Changing an antibody Fv against a YkoF-family protein

The target is the thiamin/hydroxymethyl pyrimidine-binding YkoF putative domain-containing protein from Piscirickettsiaceae, or possibly one domain of it.

Target sequence: MQVSLDISLYPLNADYAQAILSFISQIESEPGIEVVRNTLSTQVFGDFHQIMQLMTKEIAQVFSEQPESVFVLKLVGQNRAPV

Starting Fv, numbered sequentially along each chain: VH: QVQLVQSGAEVKKPGSSVKVSCKASGGSISNAIVSWVRQAPGQGLEWMGWILPAPSLTNYAQKFQGRVIITADESSNTAYMELNSLKSEDTAVYYCAKRQGVVDLLGGPKFTPYLDIWGQGTMVTVSS VL: DIVLTQTPLSLPVSLGDQASISCRSSQSVVTSKGNTYLHWYLQKPGQSPKLLIYKVSNRASGVPDRFSGSGSGTDFTLKISRVEAEDLGVYFCSQEGKYGRVTFGAGTKLELK

All structures and binding outcomes here are computer predictions, not measurements.

1. Heavy-chain N31->R, in CDR-H1, is predicted to impair binding. The original asparagine only grazes target L40, and with arginine the model cannot place the antibody with confidence. A long, charged side chain may fit poorly here, though so faint a contact says little about the cause. The starting design remains the baseline.

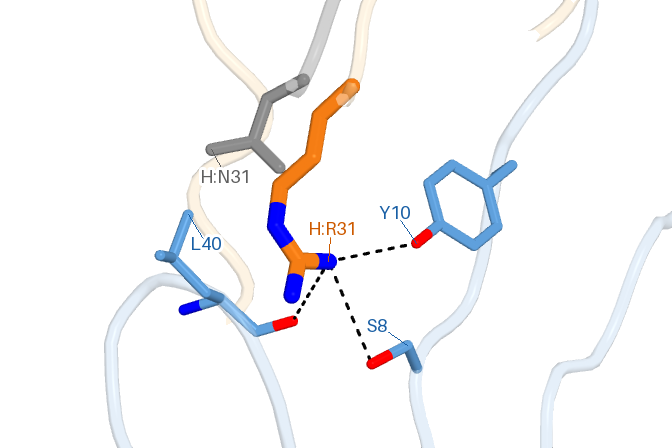
Heavy-chain N31->R near target S8, Y10 and L40, with the old side chain in gray, the new one in orange and target residues in blue. These views use one predicted model apiece and draw its polar contacts as dashes; the text follows the consensus of the predictions, so the two can differ.

2. With heavy-chain D104->N, in CDR-H3, predicted binding is stronger. Both side chains just brush target T39, so the local contact does not explain the gain. Elsewhere, heavy-chain N31 gains a hydrogen bond to target Y10, while heavy-chain L105 and P109 lose their packing against target S41 and A17, respectively. Removing the negative charge while keeping the shape may let the loop settle differently. This candidate becomes the baseline.

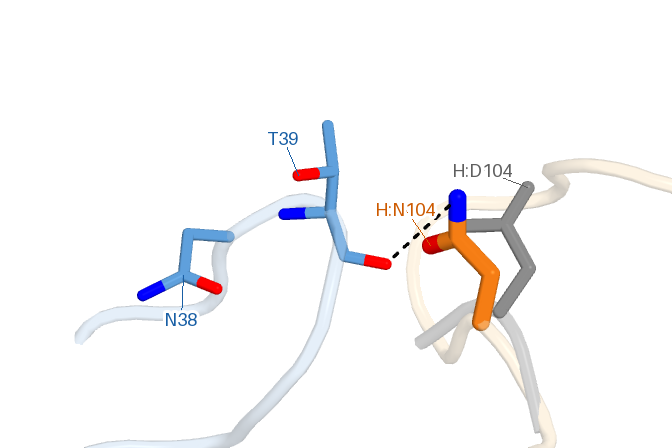
Heavy-chain D104->N beside target N38 and T39.

3. Heavy-chain F111->H, also in CDR-H3, weakens predicted binding. Phenylalanine rests against target A14 and Y16, whereas the smaller, more polar histidine keeps only Y16. New hydrogen bonds from heavy-chain N104 to target S8, and between the backbones of heavy-chain L106 and target T42, do not make up the difference. The spot seems to prefer a nonpolar ring, and F111 stays.

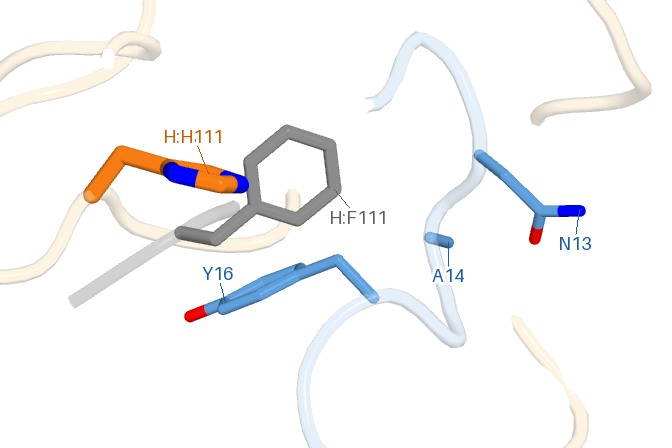
Heavy-chain F111->H with target N13, A14 and Y16.

4. Heavy-chain L106->D leaves predicted binding about the same. This CDR-H3 leucine skims target R37, N38 and T39, and aspartate settles against the oppositely charged R37. Meanwhile heavy-chain N31 trades its hydrogen bond to target Y10 for packing on target L40, and heavy-chain P55 loses contact with Y10. Gains and losses may cancel, and the baseline keeps leucine.

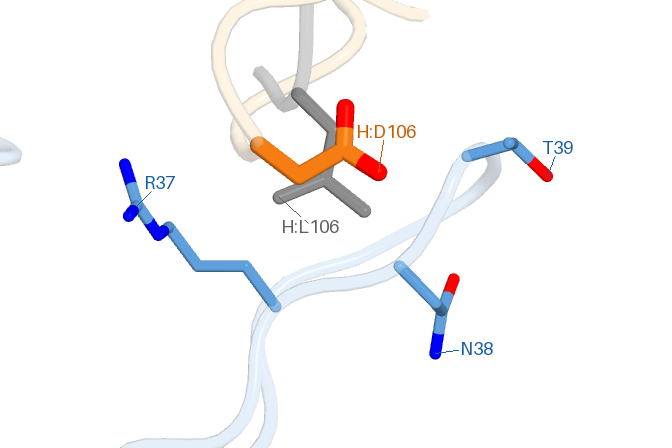
Heavy-chain L106->D next to target R37, N38 and T39.

5. Light-chain K98->S, in CDR-L3, makes no real difference to predicted binding. Lysine lies against target E68, and serine keeps that contact while adding a hydrogen bond. Heavy-chain L105 also picks up target T42. The new bond may simply replace the attraction between opposite charges. The change is not carried forward.

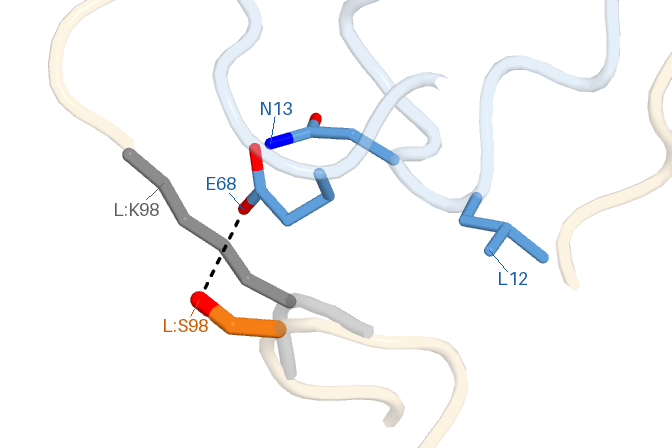
Light-chain K98->S with target L12, N13 and E68.

6. Predicted binding is much weaker with light-chain T31->D, in CDR-L1. Threonine sits against target D15 and hydrogen-bonds to it, but the aspartate variant has no reliable modelled position on the target. The likely reason is that a hydroxyl able to donate a hydrogen bond gives way to a carboxylate that repels D15. T31 is retained.

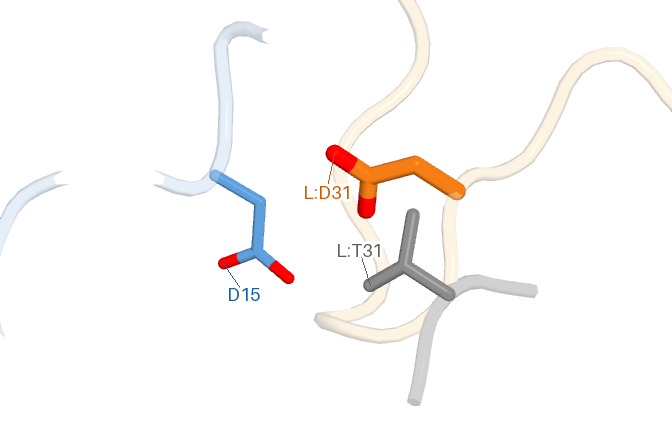
Light-chain T31->D beside target D15.

7. Heavy-chain L57->Y, in CDR-H2, is predicted to impair binding. Leucine makes a hydrophobic contact with target V70, while tyrosine finds no lasting partner. Heavy-chain L52 takes over at V70, heavy-chain L105 and F111 gain target T42 and P11, respectively, and heavy-chain P55 comes off target Y10. The rigid ring may be awkward enough to shift its neighbours. The baseline stands.

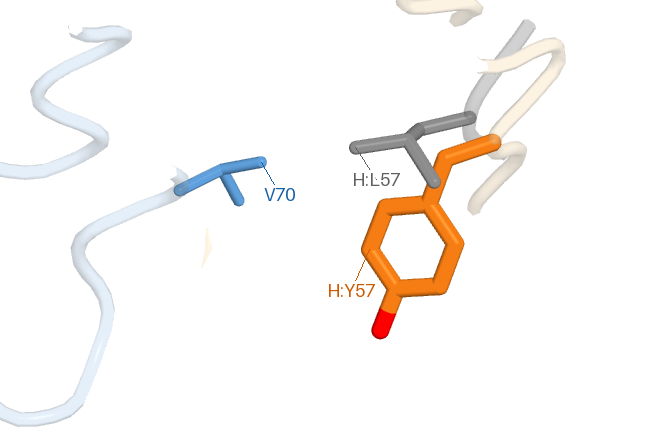
Heavy-chain L57->Y near target V70.

8. Light-chain Y37->D, in CDR-L1, sharply weakens predicted binding. The tyrosine packs against target A14 and D15, and forms hydrogen bonds with the A14 backbone and with D15. With aspartate, the model settles on no dependable complex. The shorter side chain probably cannot reach these partners, and its charge may add repulsion from D15. Y37 stays.

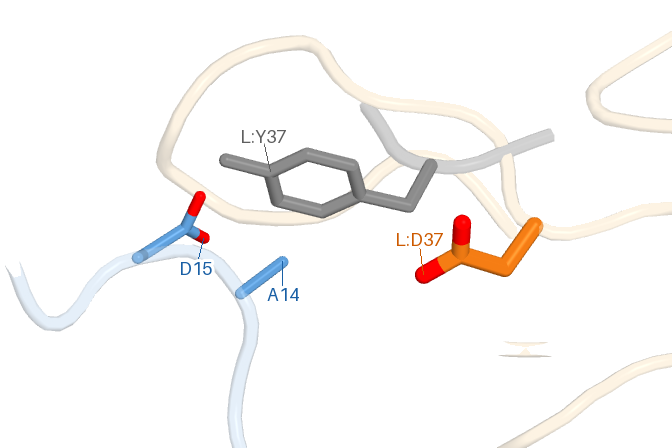
Light-chain Y37->D with target A14 and D15.

9. For heavy-chain N31->Y, predicted binding is weaker. In the current baseline this CDR-H1 asparagine hydrogen-bonds to target Y10, and tyrosine exchanges that bond for packing against Y10 and L40. Together with the arginine result, this suggests that a compact polar side chain serves better here than a large one. Asparagine is kept.

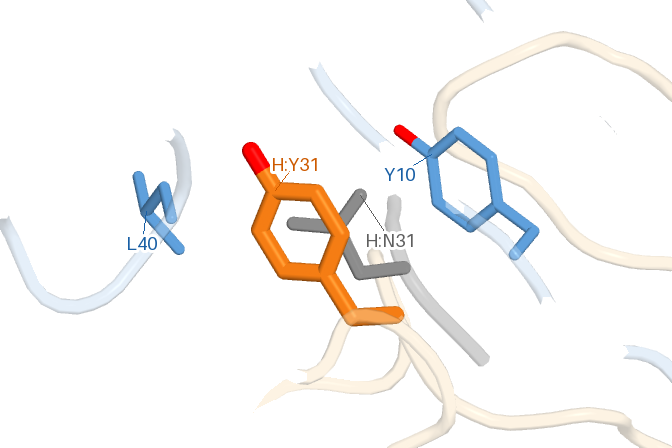
Heavy-chain N31->Y beside target Y10 and L40.

10. Light-chain Y37->V is predicted to impair binding severely. The model again fails to place the antibody convincingly. Valine is uncharged, so repulsion alone cannot account for the losses at this position. It has neither the reach nor the hydroxyl that tyrosine brings to target A14 and D15, which is the likelier cause. The baseline is unchanged.

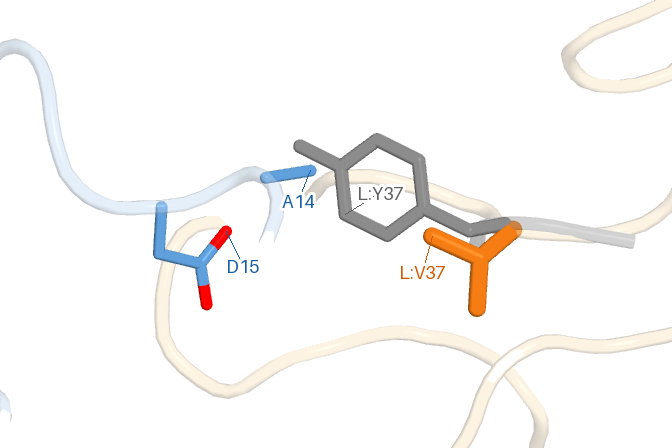
Light-chain Y37->V near target A14 and D15.

11. Light-chain K33->D, in CDR-L1, makes predicted binding far weaker. Lysine lies against target D15, and reversing its charge leaves the modelled complex uncertain. As at light-chain position 31, an acid beside D15 probably turns a favorable neighbour into a repulsive one. The change is dropped.

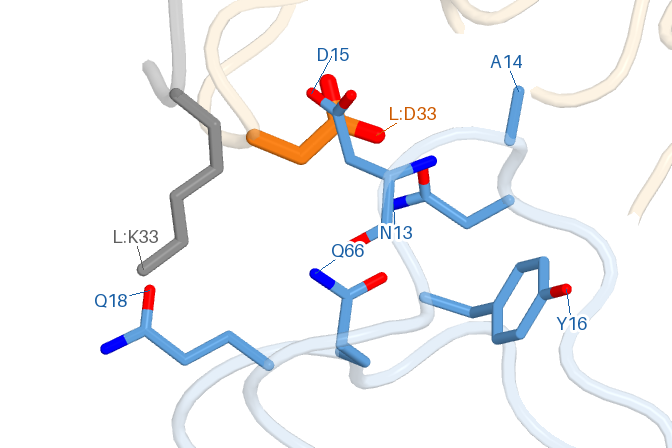
Light-chain K33->D, laid onto the earlier design's pose, with target N13, A14, D15, Y16, Q18 and Q66.

12. Predicted binding weakens with heavy-chain L105->R. This CDR-H3 leucine nestles against I20 and I24, hydrophobic residues on a target helix, and the arginine variant yields no trustworthy arrangement. A charged group is probably costly on that greasy surface, and target R37 is also nearby. L105 remains.

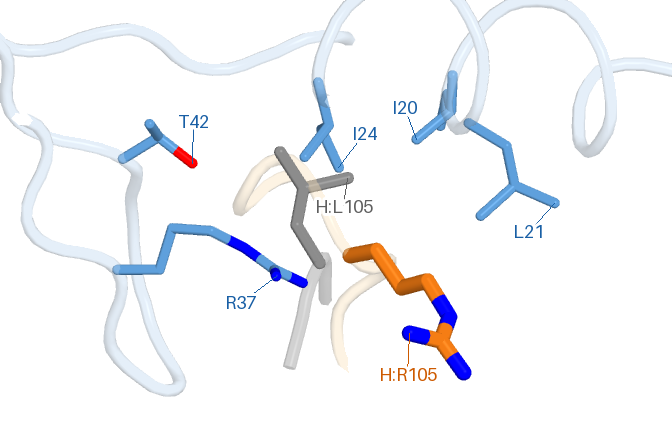
Heavy-chain L105->R among target I20, L21, I24, R37 and T42.

13. Light-chain Y37->N gives much weaker predicted binding. Once more the model cannot dock the antibody with confidence. Asparagine is neutral and can donate hydrogen bonds, so polarity alone does not appear to be enough. Aspartate, valine and asparagine all lack the long aromatic side chain that covers target A14 and D15 and positions the hydroxyl. Tyrosine stays.

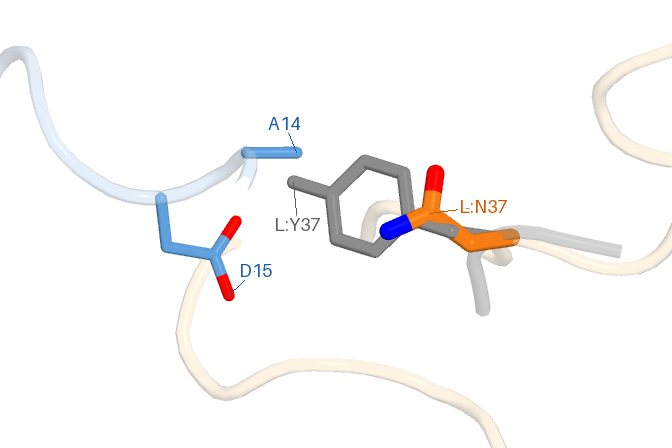
Light-chain Y37->N next to target A14 and D15.

14. Heavy-chain P55->G, in CDR-H2, is predicted to impair binding. Proline presses against target Y10, and with glycine the antibody's placement becomes doubtful. The change removes a nonpolar ring and loosens the backbone, and either could be responsible. The baseline keeps P55.

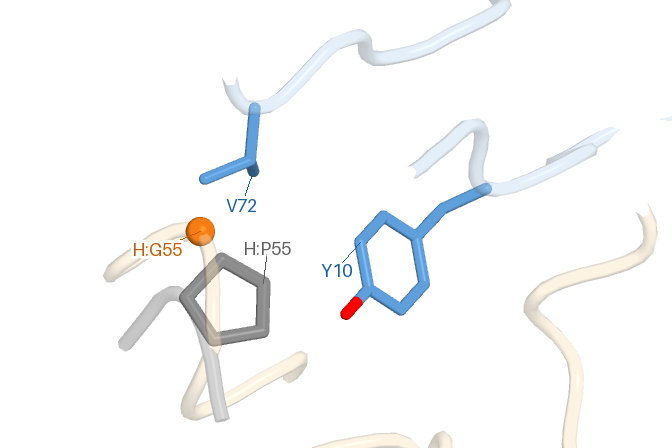
Heavy-chain P55->G with target Y10 and V72.

15. With light-chain G100->F, in CDR-L3, predicted binding is much stronger. Glycine hardly reaches target L12, whereas phenylalanine lies across L12, N13 and A14, apparently filling empty space along this target loop. Heavy-chain W50 gives up its own contact with L12. Further away, heavy-chain N31 gains a hydrogen bond to the backbone of target L40, and heavy-chain N104 now packs against and hydrogen-bonds to target S8. This is the new baseline, carrying heavy-chain D104->N / light-chain G100->F.

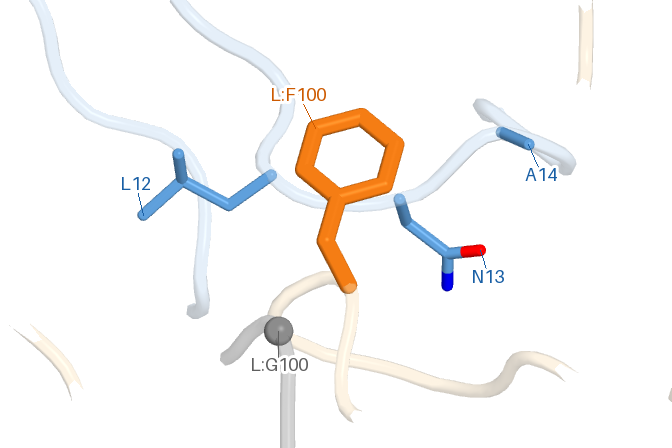
Light-chain G100->F beside target L12, N13 and A14.

16. Light-chain E96->F, also in CDR-L3, greatly weakens predicted binding. Glutamate has only a glancing contact with target A14, and phenylalanine makes no consistent one. Heavy-chain W50 returns to target L12, but heavy-chain N31 loses its hydrogen bond to target L40, heavy-chain L105 loses its backbone bond to target R37, and heavy-chain L106 leaves target F23. These scattered losses suggest that the bulky ring disturbs how the loops sit. E96 is kept.

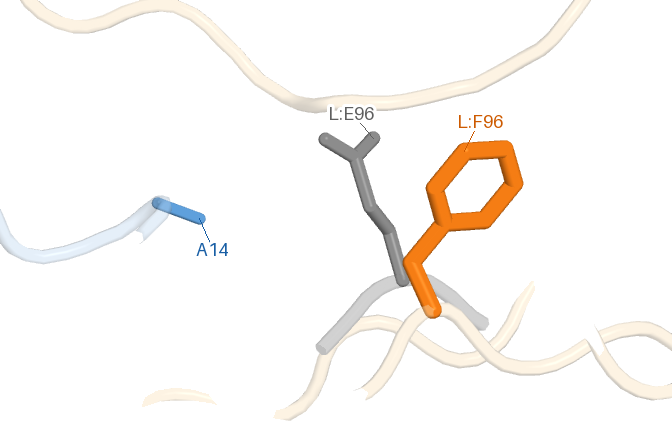
Light-chain E96->F near target A14.

17. Predicted binding is essentially unchanged by heavy-chain L57->R. The leucine's packing against target V70 fades to a light touch with arginine, so that contact seems dispensable. A flexible arginine may be able to bend aside where the rigid tyrosine of candidate 7 cannot. The baseline retains leucine.

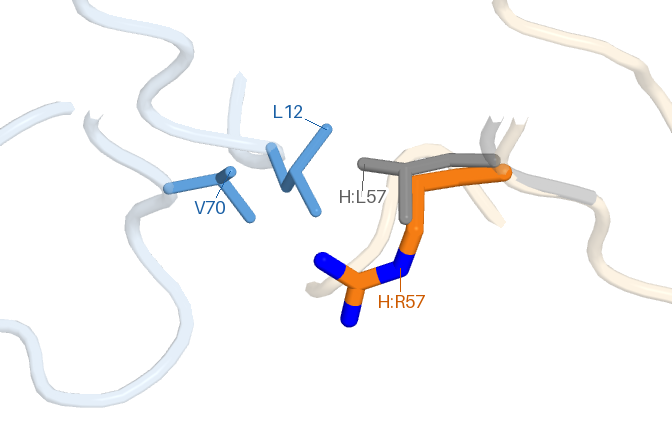
Heavy-chain L57->R with target L12 and V70.

18. Light-chain K33->N is predicted to improve binding. Lysine rests against target D15 and A17. Asparagine gives up A17 but keeps the packing on D15 and adds a hydrogen bond to it, while neighbouring light-chain N35 loses its packing there. Given the result for the similarly shaped aspartate, this position appears to favor a hydrogen-bond donor and reject negative charge, without needing a positive one. The change is carried forward.

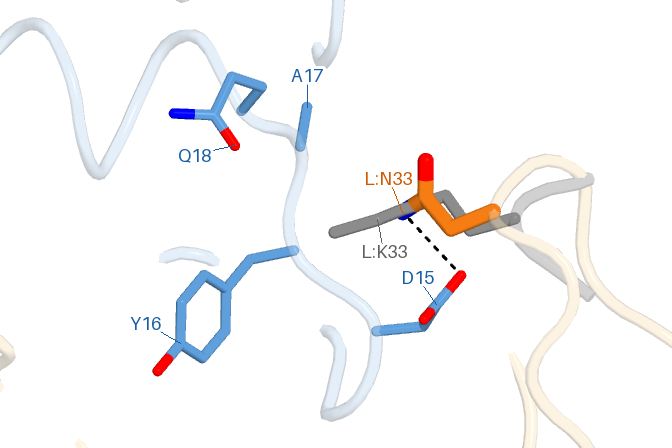
Light-chain K33->N beside target D15, Y16, A17 and Q18.

The best design overall is candidate 18, which combines heavy-chain D104->N / light-chain G100->F / light-chain K33->N. Its predicted binding is much stronger than that of the starting Fv, and its interface is modelled with confidence.

Final sequence: VH: QVQLVQSGAEVKKPGSSVKVSCKASGGSISNAIVSWVRQAPGQGLEWMGWILPAPSLTNYAQKFQGRVIITADESSNTAYMELNSLKSEDTAVYYCAKRQGVVNLLGGPKFTPYLDIWGQGTMVTVSS VL: DIVLTQTPLSLPVSLGDQASISCRSSQSVVTSNGNTYLHWYLQKPGQSPKLLIYKVSNRASGVPDRFSGSGSGTDFTLKISRVEAEDLGVYFCSQEGKYFRVTFGAGTKLELK

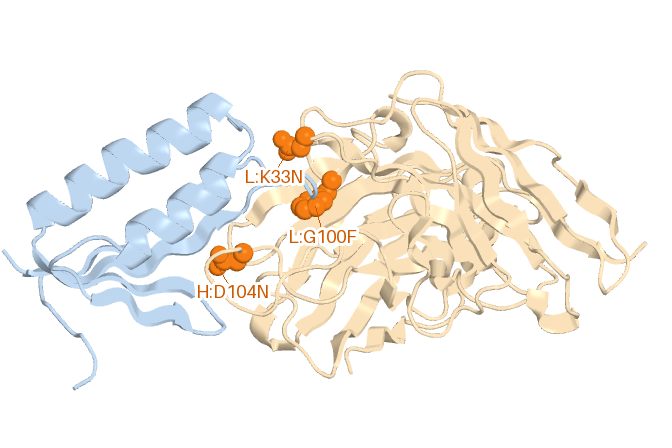
The whole final complex, with the target in pale blue, the binder in pale orange and the side chains that differ from the start as orange spheres.

Against this target, the predictions chiefly favor a close fit around the loop from L12 to D15. Target D15 wants hydrogen-bond donors, supplied by light-chain T31, N33, N35 and Y37, and acids at light-chain 31, 33 or 37 bring large predicted losses. Aromatic rings suit the rest of this stretch: light-chain Y37 on A14 and D15, light-chain F100 on L12 through A14, and heavy-chain F111 on A14 and Y16.

In CDR-H3, the predictions favor neutral asparagine over aspartate at heavy-chain 104, which in the final model hydrogen-bonds to target S8 and the backbones of L9 and L40. Heavy-chain 105 prefers leucine to arginine and ends up against target P11 and Y16. Heavy-chain L106 finishes in a largely hydrophobic site that includes target I7, L9, F23 and I24, so its earlier tolerance of aspartate may no longer hold. Around target Y10, the favored residues are a compact asparagine at heavy-chain 31 and proline at heavy-chain 55.

There is some latitude at light-chain 98, which accepts serine, and at heavy-chain 57, which accepts arginine. The predictions argue against negative charge near target D15, shortening light-chain Y37, large side chains at heavy-chain 31, and placing tyrosine at heavy-chain 57 or phenylalanine at light-chain 96, where the rings find no steady contact with the target.